The starting design is a 69-residue minibinder with three helices, set against a DUF2695 domain-containing protein from Agrococcus. All structures and outcomes here are computational predictions, judged at the interface rather than measured.

Target: MEDPAAAPIVAEAEAHIGELLALWLTPRPGECLPCFLHRSVEAFGCQNDLRFASRYRDLVAPRATRLRERLEACGGYCDCEALMNVFEPARHLWTPAYEEERPGGGAVCSDAEPPERMPPCGGVRRASTRPCGNWYALRRLYSGRLRRRRW

Starting binder: QIYDYDEKIIKKLFKILYLIKYYKKTKISKRIIYKFKKFLYFAYKHQFNKKHKKIIEYIFRELFLIEKQ

Modelled complex:
């Protein structure tokens, strides 16, 4: 049984935590879509929908009324798929492929690897849905045929 | 404007810590402290500057002391 005197304090603390979460889920000024998605998915996980991308569109780029359709056309049906299938880290951020020589001869090859950590967002124009310089926007086949879509 | 956004987050973190510290004898629930620590972890790993990371470290230490009681 909770102490009745504690209930207003708990409610106040819950309200402040809720406000903190809302601040975290607000794109920073100039923050690009994939940077916002990356930190939001890292913090809260993917919920099998495009709720973070939709929040970005609603708060930053309200005129991009077809953002959901464009993401889905590129294989982004949820926020994590958008990060895997629609965007990728820019190549200058990757660890390059290399070959390692073993004692006694032979070689071990390593493929290029994406960065473990992304740098701070490079910035985008107001109301933009384009990535900053830290990301590429991948072009995908439209409806299963070879087509190119501009981001 | 990035400075203002980050300062708002830091200000809110201190407000929550203050409520926890000041009212600790009124049994703020483990759930509130758990939610707060989870956010602090992600805020720490995200790209705050070094001053802000030190502030988050301080808040973690204060929460540890409160939980020992």
């Amino acid at each position: 049984m909770e102490d009745p005197a504690a209930a207003p304090i708990v409610a106040e603390a819950e309200a402040h935590i809720g406000e903190l979460l809302a601040l975290w889920l607000t794109p920073r000024p100039g923050e690009c879509l994939p940077c916002f998605l990356h930190r939001s998915v890292e913090a809260f996980g993917c919920q099998n929908d495009l709720r973070f991308a939709s929040r970005y569109r609603d708060l930053v780029a309200p005129r991009a009324t077809r953002l959901r359709e464009r993401l889905e056309a590129c294989g982004g049906y949820c926020d994590c798929e958008a990060l895997m299938n629609v965007f990728e880290p820019a190549r200058h951020l990757w660890t390059p492929a290399y070959e390692e020589e073993r004692p006694g001869g032979g070689a071990v090859c390593s493929d290029a690897e994406p960065p473990e950590r992304m740098p701070p967002c490079g910035g985008v124009r107001r109301a933009s849905t384009r990535p900053c310089g830290n990301w590429y926007a991948l072009r995908r086949l439209y409806s299963g045929r070879l087509r190119r879509r501009r981001w | 404007q990035i400075y203002d956004y980050d300062e708002k987050i830091i200000k809110k973190l201190f407000k929550i810590l203050y409520l926890i510290k000041y009212y600790k004898k009124t049994k703020i629930s483990k759930r509130i402290i758990y939610k707060f620590k989870k956010f602090l972890y992600f805020a720490y790993k995200h790209q705050f500057n070094k001053k802000h990371k030190k502030i988050i470290e301080y808040i973690f230490r204060e929460l540890f002391l409160i939980e020992k009681q």

The binder's first two helices lie along the target helix running from A6 to W24, with salt bridges to target E14, E19 and the loop residue R28. Each mutant is compared with the template, the best design so far.

## K12E/I32L

Q: Binder K12 pairs with target E19 and touches H16 and L20, while binder I32 rests on target A13, E14 and I17. Is K12E/I32L a stronger predicted binder than the template?

A: No, about equivalent. Binder E12 loses the salt bridge but still hydrogen-bonds to target H16, and binder L32 keeps target A13 and I17. The bridge seems dispensable.

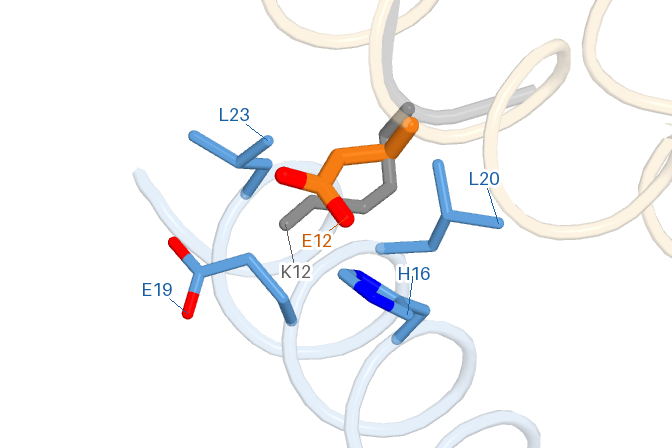
K12E near target H16, E19 and L20, with the old side chain gray, the new one orange and target residues blue. Throughout, dashed lines are the polar contacts of just the one model drawn; the text goes by what most predictions agree on, which may be fewer bonds.

## Q1R/K12L/L19A

Q: Binder Q1 touches target P29, K12 pairs with target E19, and L19 covers target E12, A13 and H16. Is Q1R/K12L/L19A predicted to bind better, worse or the same?

A: About the same. Binder R1 and A19 only graze the target, while L12 still lies against target E19 and L20. The lost contacts appear secondary.

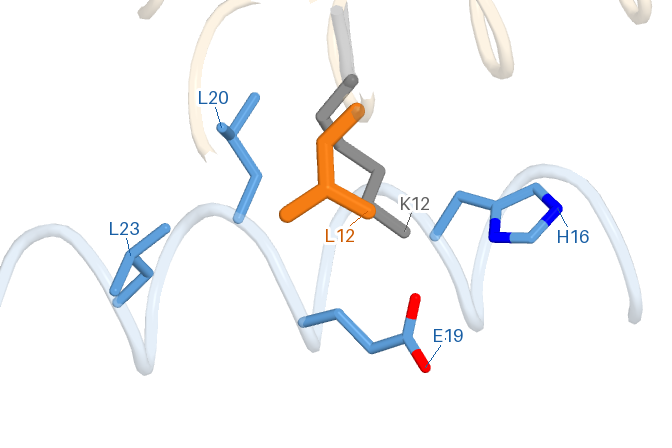
K12L beside target H16, E19 and L20.

## I16K/L19M/I28A

Q: Binder I16 sits on target H16, I17 and L20, L19 on target E12, A13 and H16, and I28 on target I9. Does I16K/L19M/I28A improve predicted affinity?

A: No, it is far poorer, with no reliable docked arrangement. Lysine on a hydrophobic patch is a plausible cause, though the swaps cannot be separated.

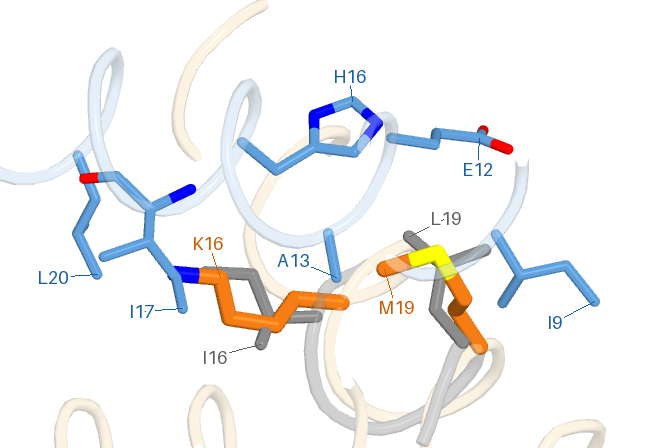
I16K/L19M overlaid on the earlier pose, near target A13, H16, I17 and L20.

## I28Y/I32K/Q47V

Q: Binder I28 touches target I9, I32 meets target A13, E14 and I17, and Q47 brushes target R28. With I28Y/I32K/Q47V, would the modelled binder hold more firmly?

A: No, far less firmly, and its placement is uncertain. Charge at binder position 32 or bulk at 28 may disrupt the fit between helices.

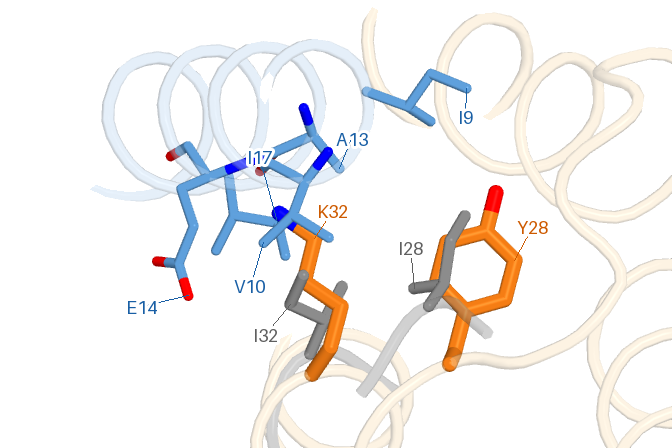
I32K and I28Y overlaid on the earlier pose, near target I9, A13, E14 and I17.

## Q1W/Y23K/H46M

Q: Binder Q1 contacts target P29, Y23 target I9, and H46 target W24 and R39. Is Q1W/Y23K/H46M a stronger predicted binder?

A: No, weaker, without a dependable pose. Losing either ring could matter, but no swap is isolated.

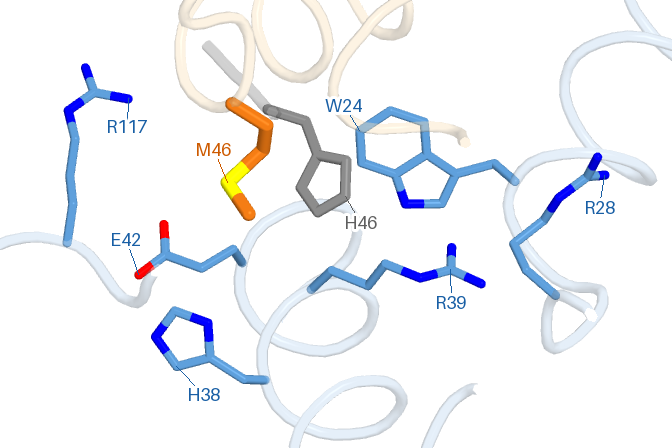
H46M near target W24, R39 and E42.

## T26K/I32R/H46I

Q: Binder T26 touches target A6, I32 lies on target A13, E14 and I17, and H46 meets target W24 and R39. Should T26K/I32R/H46I bind better, worse or the same?

A: Far worse, by prediction, with no trustworthy placement. Charge at binder position 32 and loss of H46 are both suspects again.

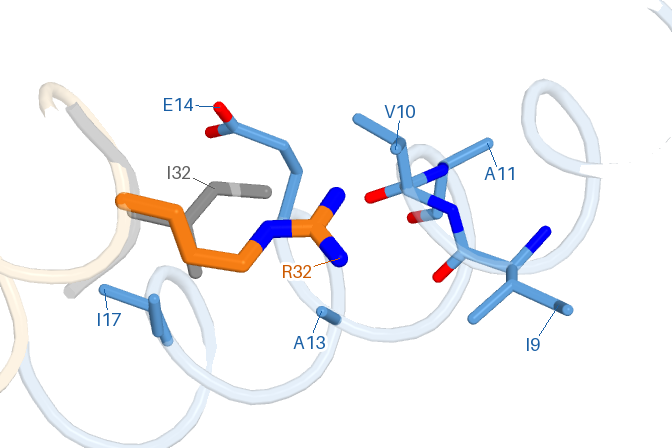
I32R overlaid on the earlier pose, near target A13, E14 and I17.

## K15W

Q: Binder K15 leans on target H16. Does K15W give better predicted affinity?

A: No, poorer, and the docking becomes uncertain. A bulky ring may suit this polar edge less well than flexible lysine.

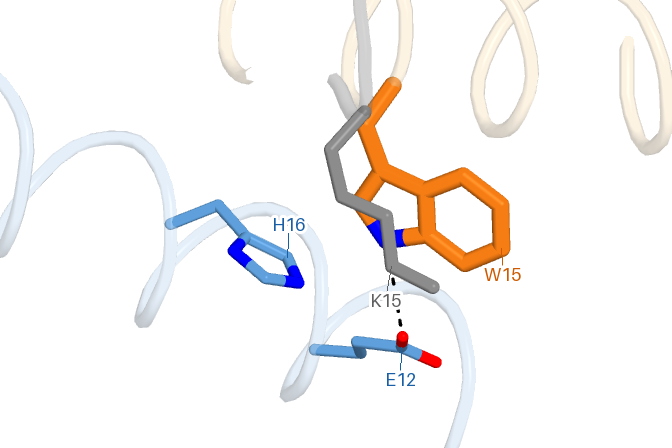
K15W beside target E12 and H16.

## T26Q/F39K

Q: Binder T26 touches target A6, and F39 covers target L20 and W24. Would T26Q/F39K be expected to grip more firmly?

A: No, far less firmly, and no convincing complex emerges. Burying lysine against leucine and tryptophan is probably costly, although T26Q may contribute.

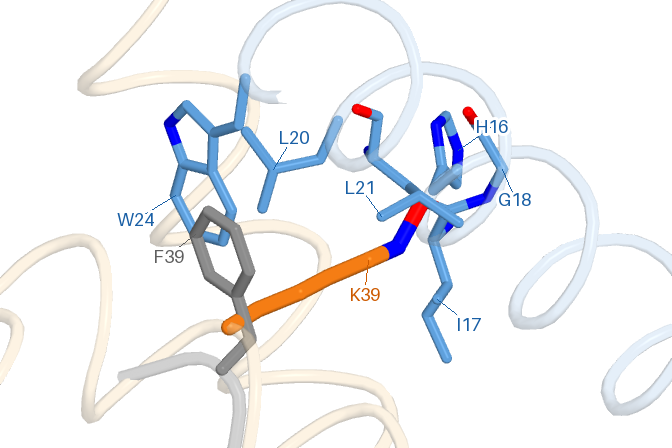
F39K near target L20, L21 and W24.

## I16N/L19Y/H46W

Q: Binder I16 rests on target H16, I17 and L20, L19 on target E12, A13 and H16, and H46 on target W24 and R39. Is I16N/L19Y/H46W a stronger predicted binder?

A: No, far weaker, with the pose unresolved. Asparagine may cover the hydrophobic patch poorly, or tryptophan may crowd its site.

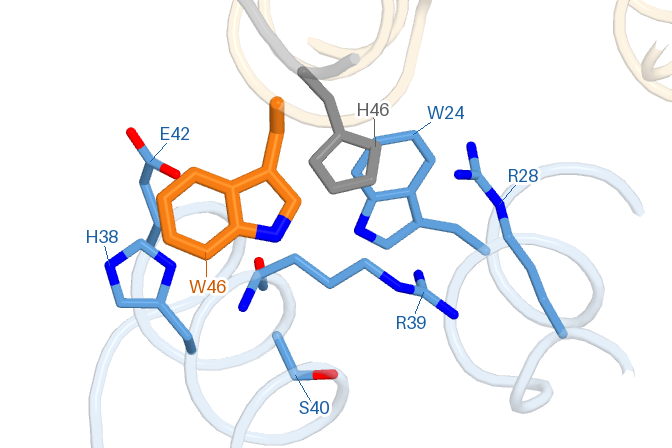
H46W overlaid on the earlier pose, near target W24, R39 and E42.

## Q47I

Q: Binder Q47, in a loop, only brushes target R28. Is Q47I predicted to bind better, worse or the same?

A: Far better, and it becomes the template. Binder I47 itself hardly contacts the target. Elsewhere, binder Y5 gains packing on target L23 and a hydrogen bond to the W24 backbone, and binder I9 reaches target L20. The effect seems indirect, perhaps through how the loop settles the helices.

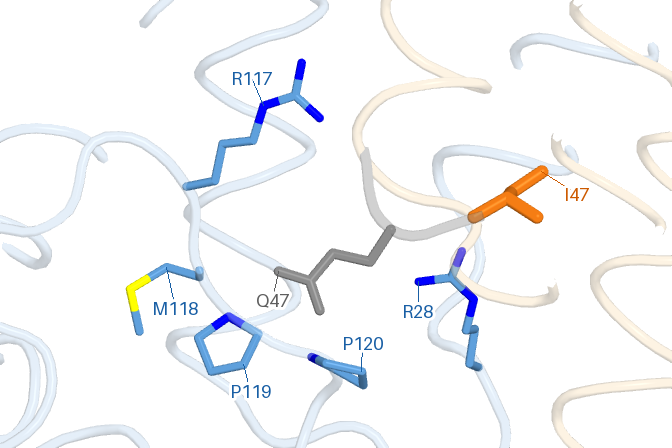
Q47I near target R28, P119 and P120.

## F39L/A43I

Q: Binder F39 now covers target L20, L21 and W24, while A43 scarcely reaches W24. Does F39L/A43I improve predicted affinity over the template?

A: Yes, and both swaps carry forward. Binder L39 contacts target L20, L21 and F44, while I43 packs against target L20 and W24. Binder Y5 and I9 also close onto that tryptophan. Together, the swaps probably fill this hydrophobic patch more snugly.

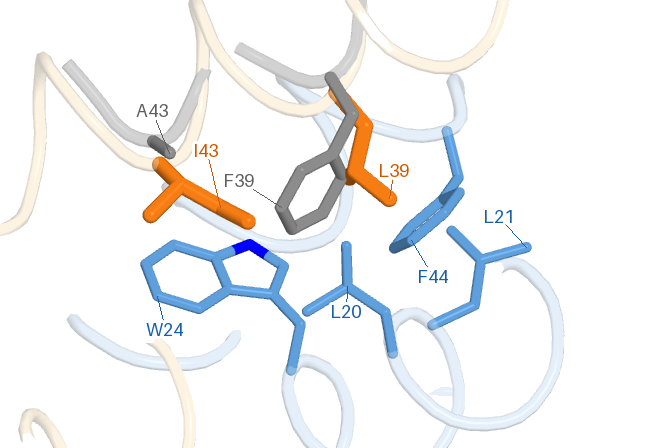
F39L/A43I against target L20, L21, W24 and F44.

## Y23I/K35E/F42N

Q: Binder Y23 touches target I9, K35 pairs with target E14, and F42 lies on target E42 and A43. With Y23I/K35E/F42N, would the modelled binder hold more firmly?

A: Yes, more firmly, making this the template. Binder N42 hydrogen-bonds to target W24, E42 and the R39 backbone, and binder I23 covers target I9 and V10. Binder E35 has no lasting contact, while K15 gains a salt bridge to target E12. An amide plausibly suits the polar rim better than phenylalanine, but the swaps share the credit.

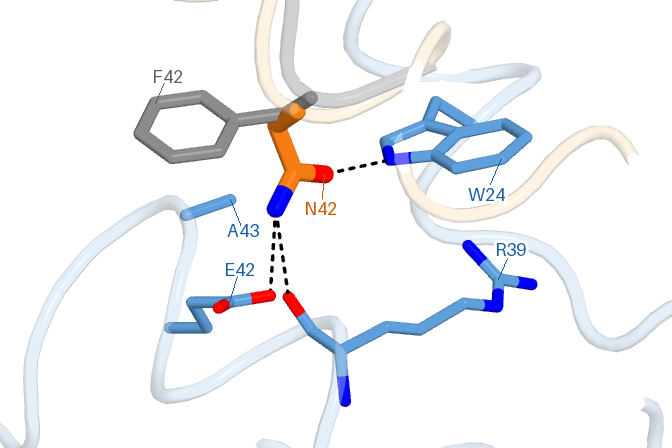
F42N among target W24, R39, E42 and A43.

## L19Y/Y22L/I28Q

Q: Binder L19 covers target E12, A13 and H16, Y22 touches target I9, and I28 meets target V10. Is L19Y/Y22L/I28Q a stronger predicted binder?

A: No, about equivalent, so the template stays. The new residues keep those partners and binder Q28 adds target E2, though binder K15 loses its salt bridge. These positions seem tolerant.

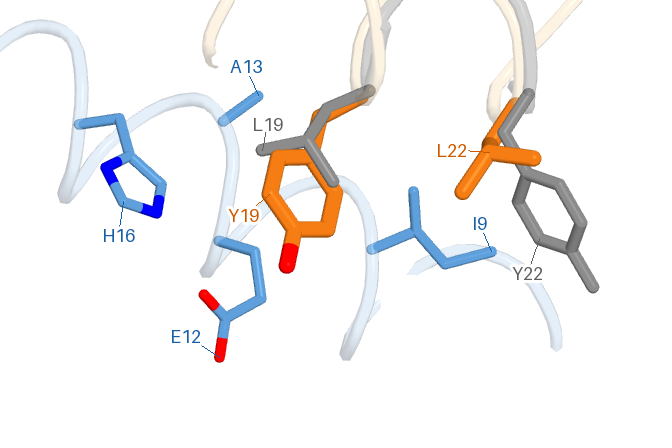
L19Y/Y22L along target I9, E12, A13 and H16.

## I32L

Q: Binder I32 now rests on target V10 and E14. Is I32L predicted to bind better, worse or the same?

A: About the same. Binder L32 trades target V10 for I17, and binder R31 loses its salt bridge to target E14. Either hydrophobic shape appears to serve.

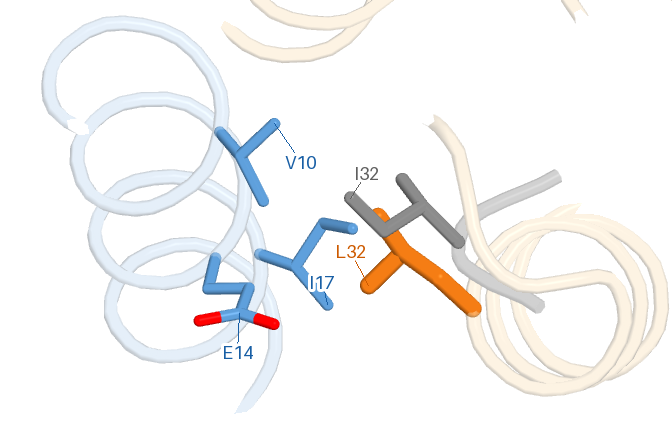
I32L near target V10, E14 and I17.

## K12V/I32Q

Q: Binder K12 pairs with target E19 and touches L20, while binder I32 meets target V10 and E14. Does K12V/I32Q give better predicted affinity?

A: No, far poorer. The pose shifts, neither new residue keeps a stable contact, and binder K15 and R31 lose their salt bridges. Since binder position 12 tolerates glutamate and leucine, polarity at 32 is the likelier cause, though valine's short reach and weak helix preference may contribute.

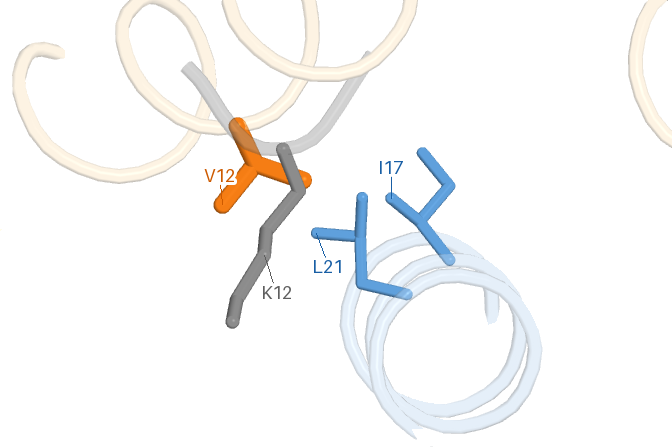
K12V near target I17 and L21, with the old binder overlaid on the new pose.

## Y5F/N42D/I43T

Q: Binder Y5 hydrogen-bonds to the backbone of target L23 and T26, N42 bonds to target W24, R39 and E42, and I43 covers target L20 and W24. Would Y5F/N42D/I43T be expected to hold more firmly?

A: No, far less firmly, with no reliable pose. Each swap could hurt: phenylalanine lacks the hydroxyl, aspartate may repel target E42, and threonine offers less hydrophobic surface.

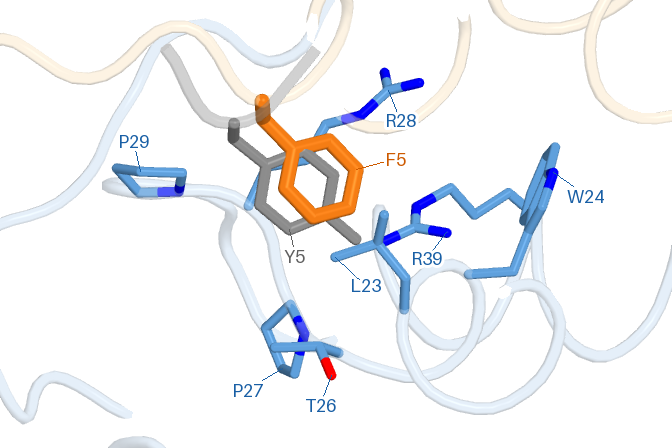
Y5F near target L23, W24, T26 and R28.

## What the target wants

The best design carries Y23I/K35E/F39L/F42N/A43I/Q47I. It is predicted to bind far better than the start, with a confidently modelled interface.

Final binder: QIYDYDEKIIKKLFKILYLIKYIKKTKISKRIIYEFKKLLYNIYKHIFNKKHKKIIEYIFRELFLIEKQ

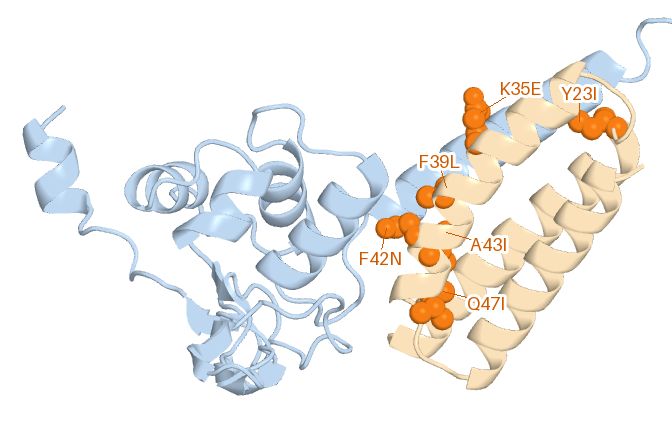
The final complex, with the target pale blue, the binder pale orange and changed side chains as orange spheres.

The predictions favor hydrophobic side chains at binder positions 9, 13, 16, 39 and 43, covering the patch around target L20 and W24. Isoleucine or leucine at binder 32, and isoleucine at 23, extend that cover along the target helix. Isoleucine at binder 47 helps greatly, apparently indirectly.

Around the patch, they favor hydrogen bonding: binder Y5 to the target backbone, and binder N42 and H46 near target W24, R39 and E42. Binder D6 pairs with target R28, though that bridge is untested. Binder position 19 tolerates varied sizes, and the salt bridges from binder 12, 31 and 35 appear expendable.

The predictions disfavor tryptophan at binder 15. They also argue against polar or charged residues at binder 16, 32, 39 and 43, and against replacing Y5 or H46, although that evidence comes from combined swaps.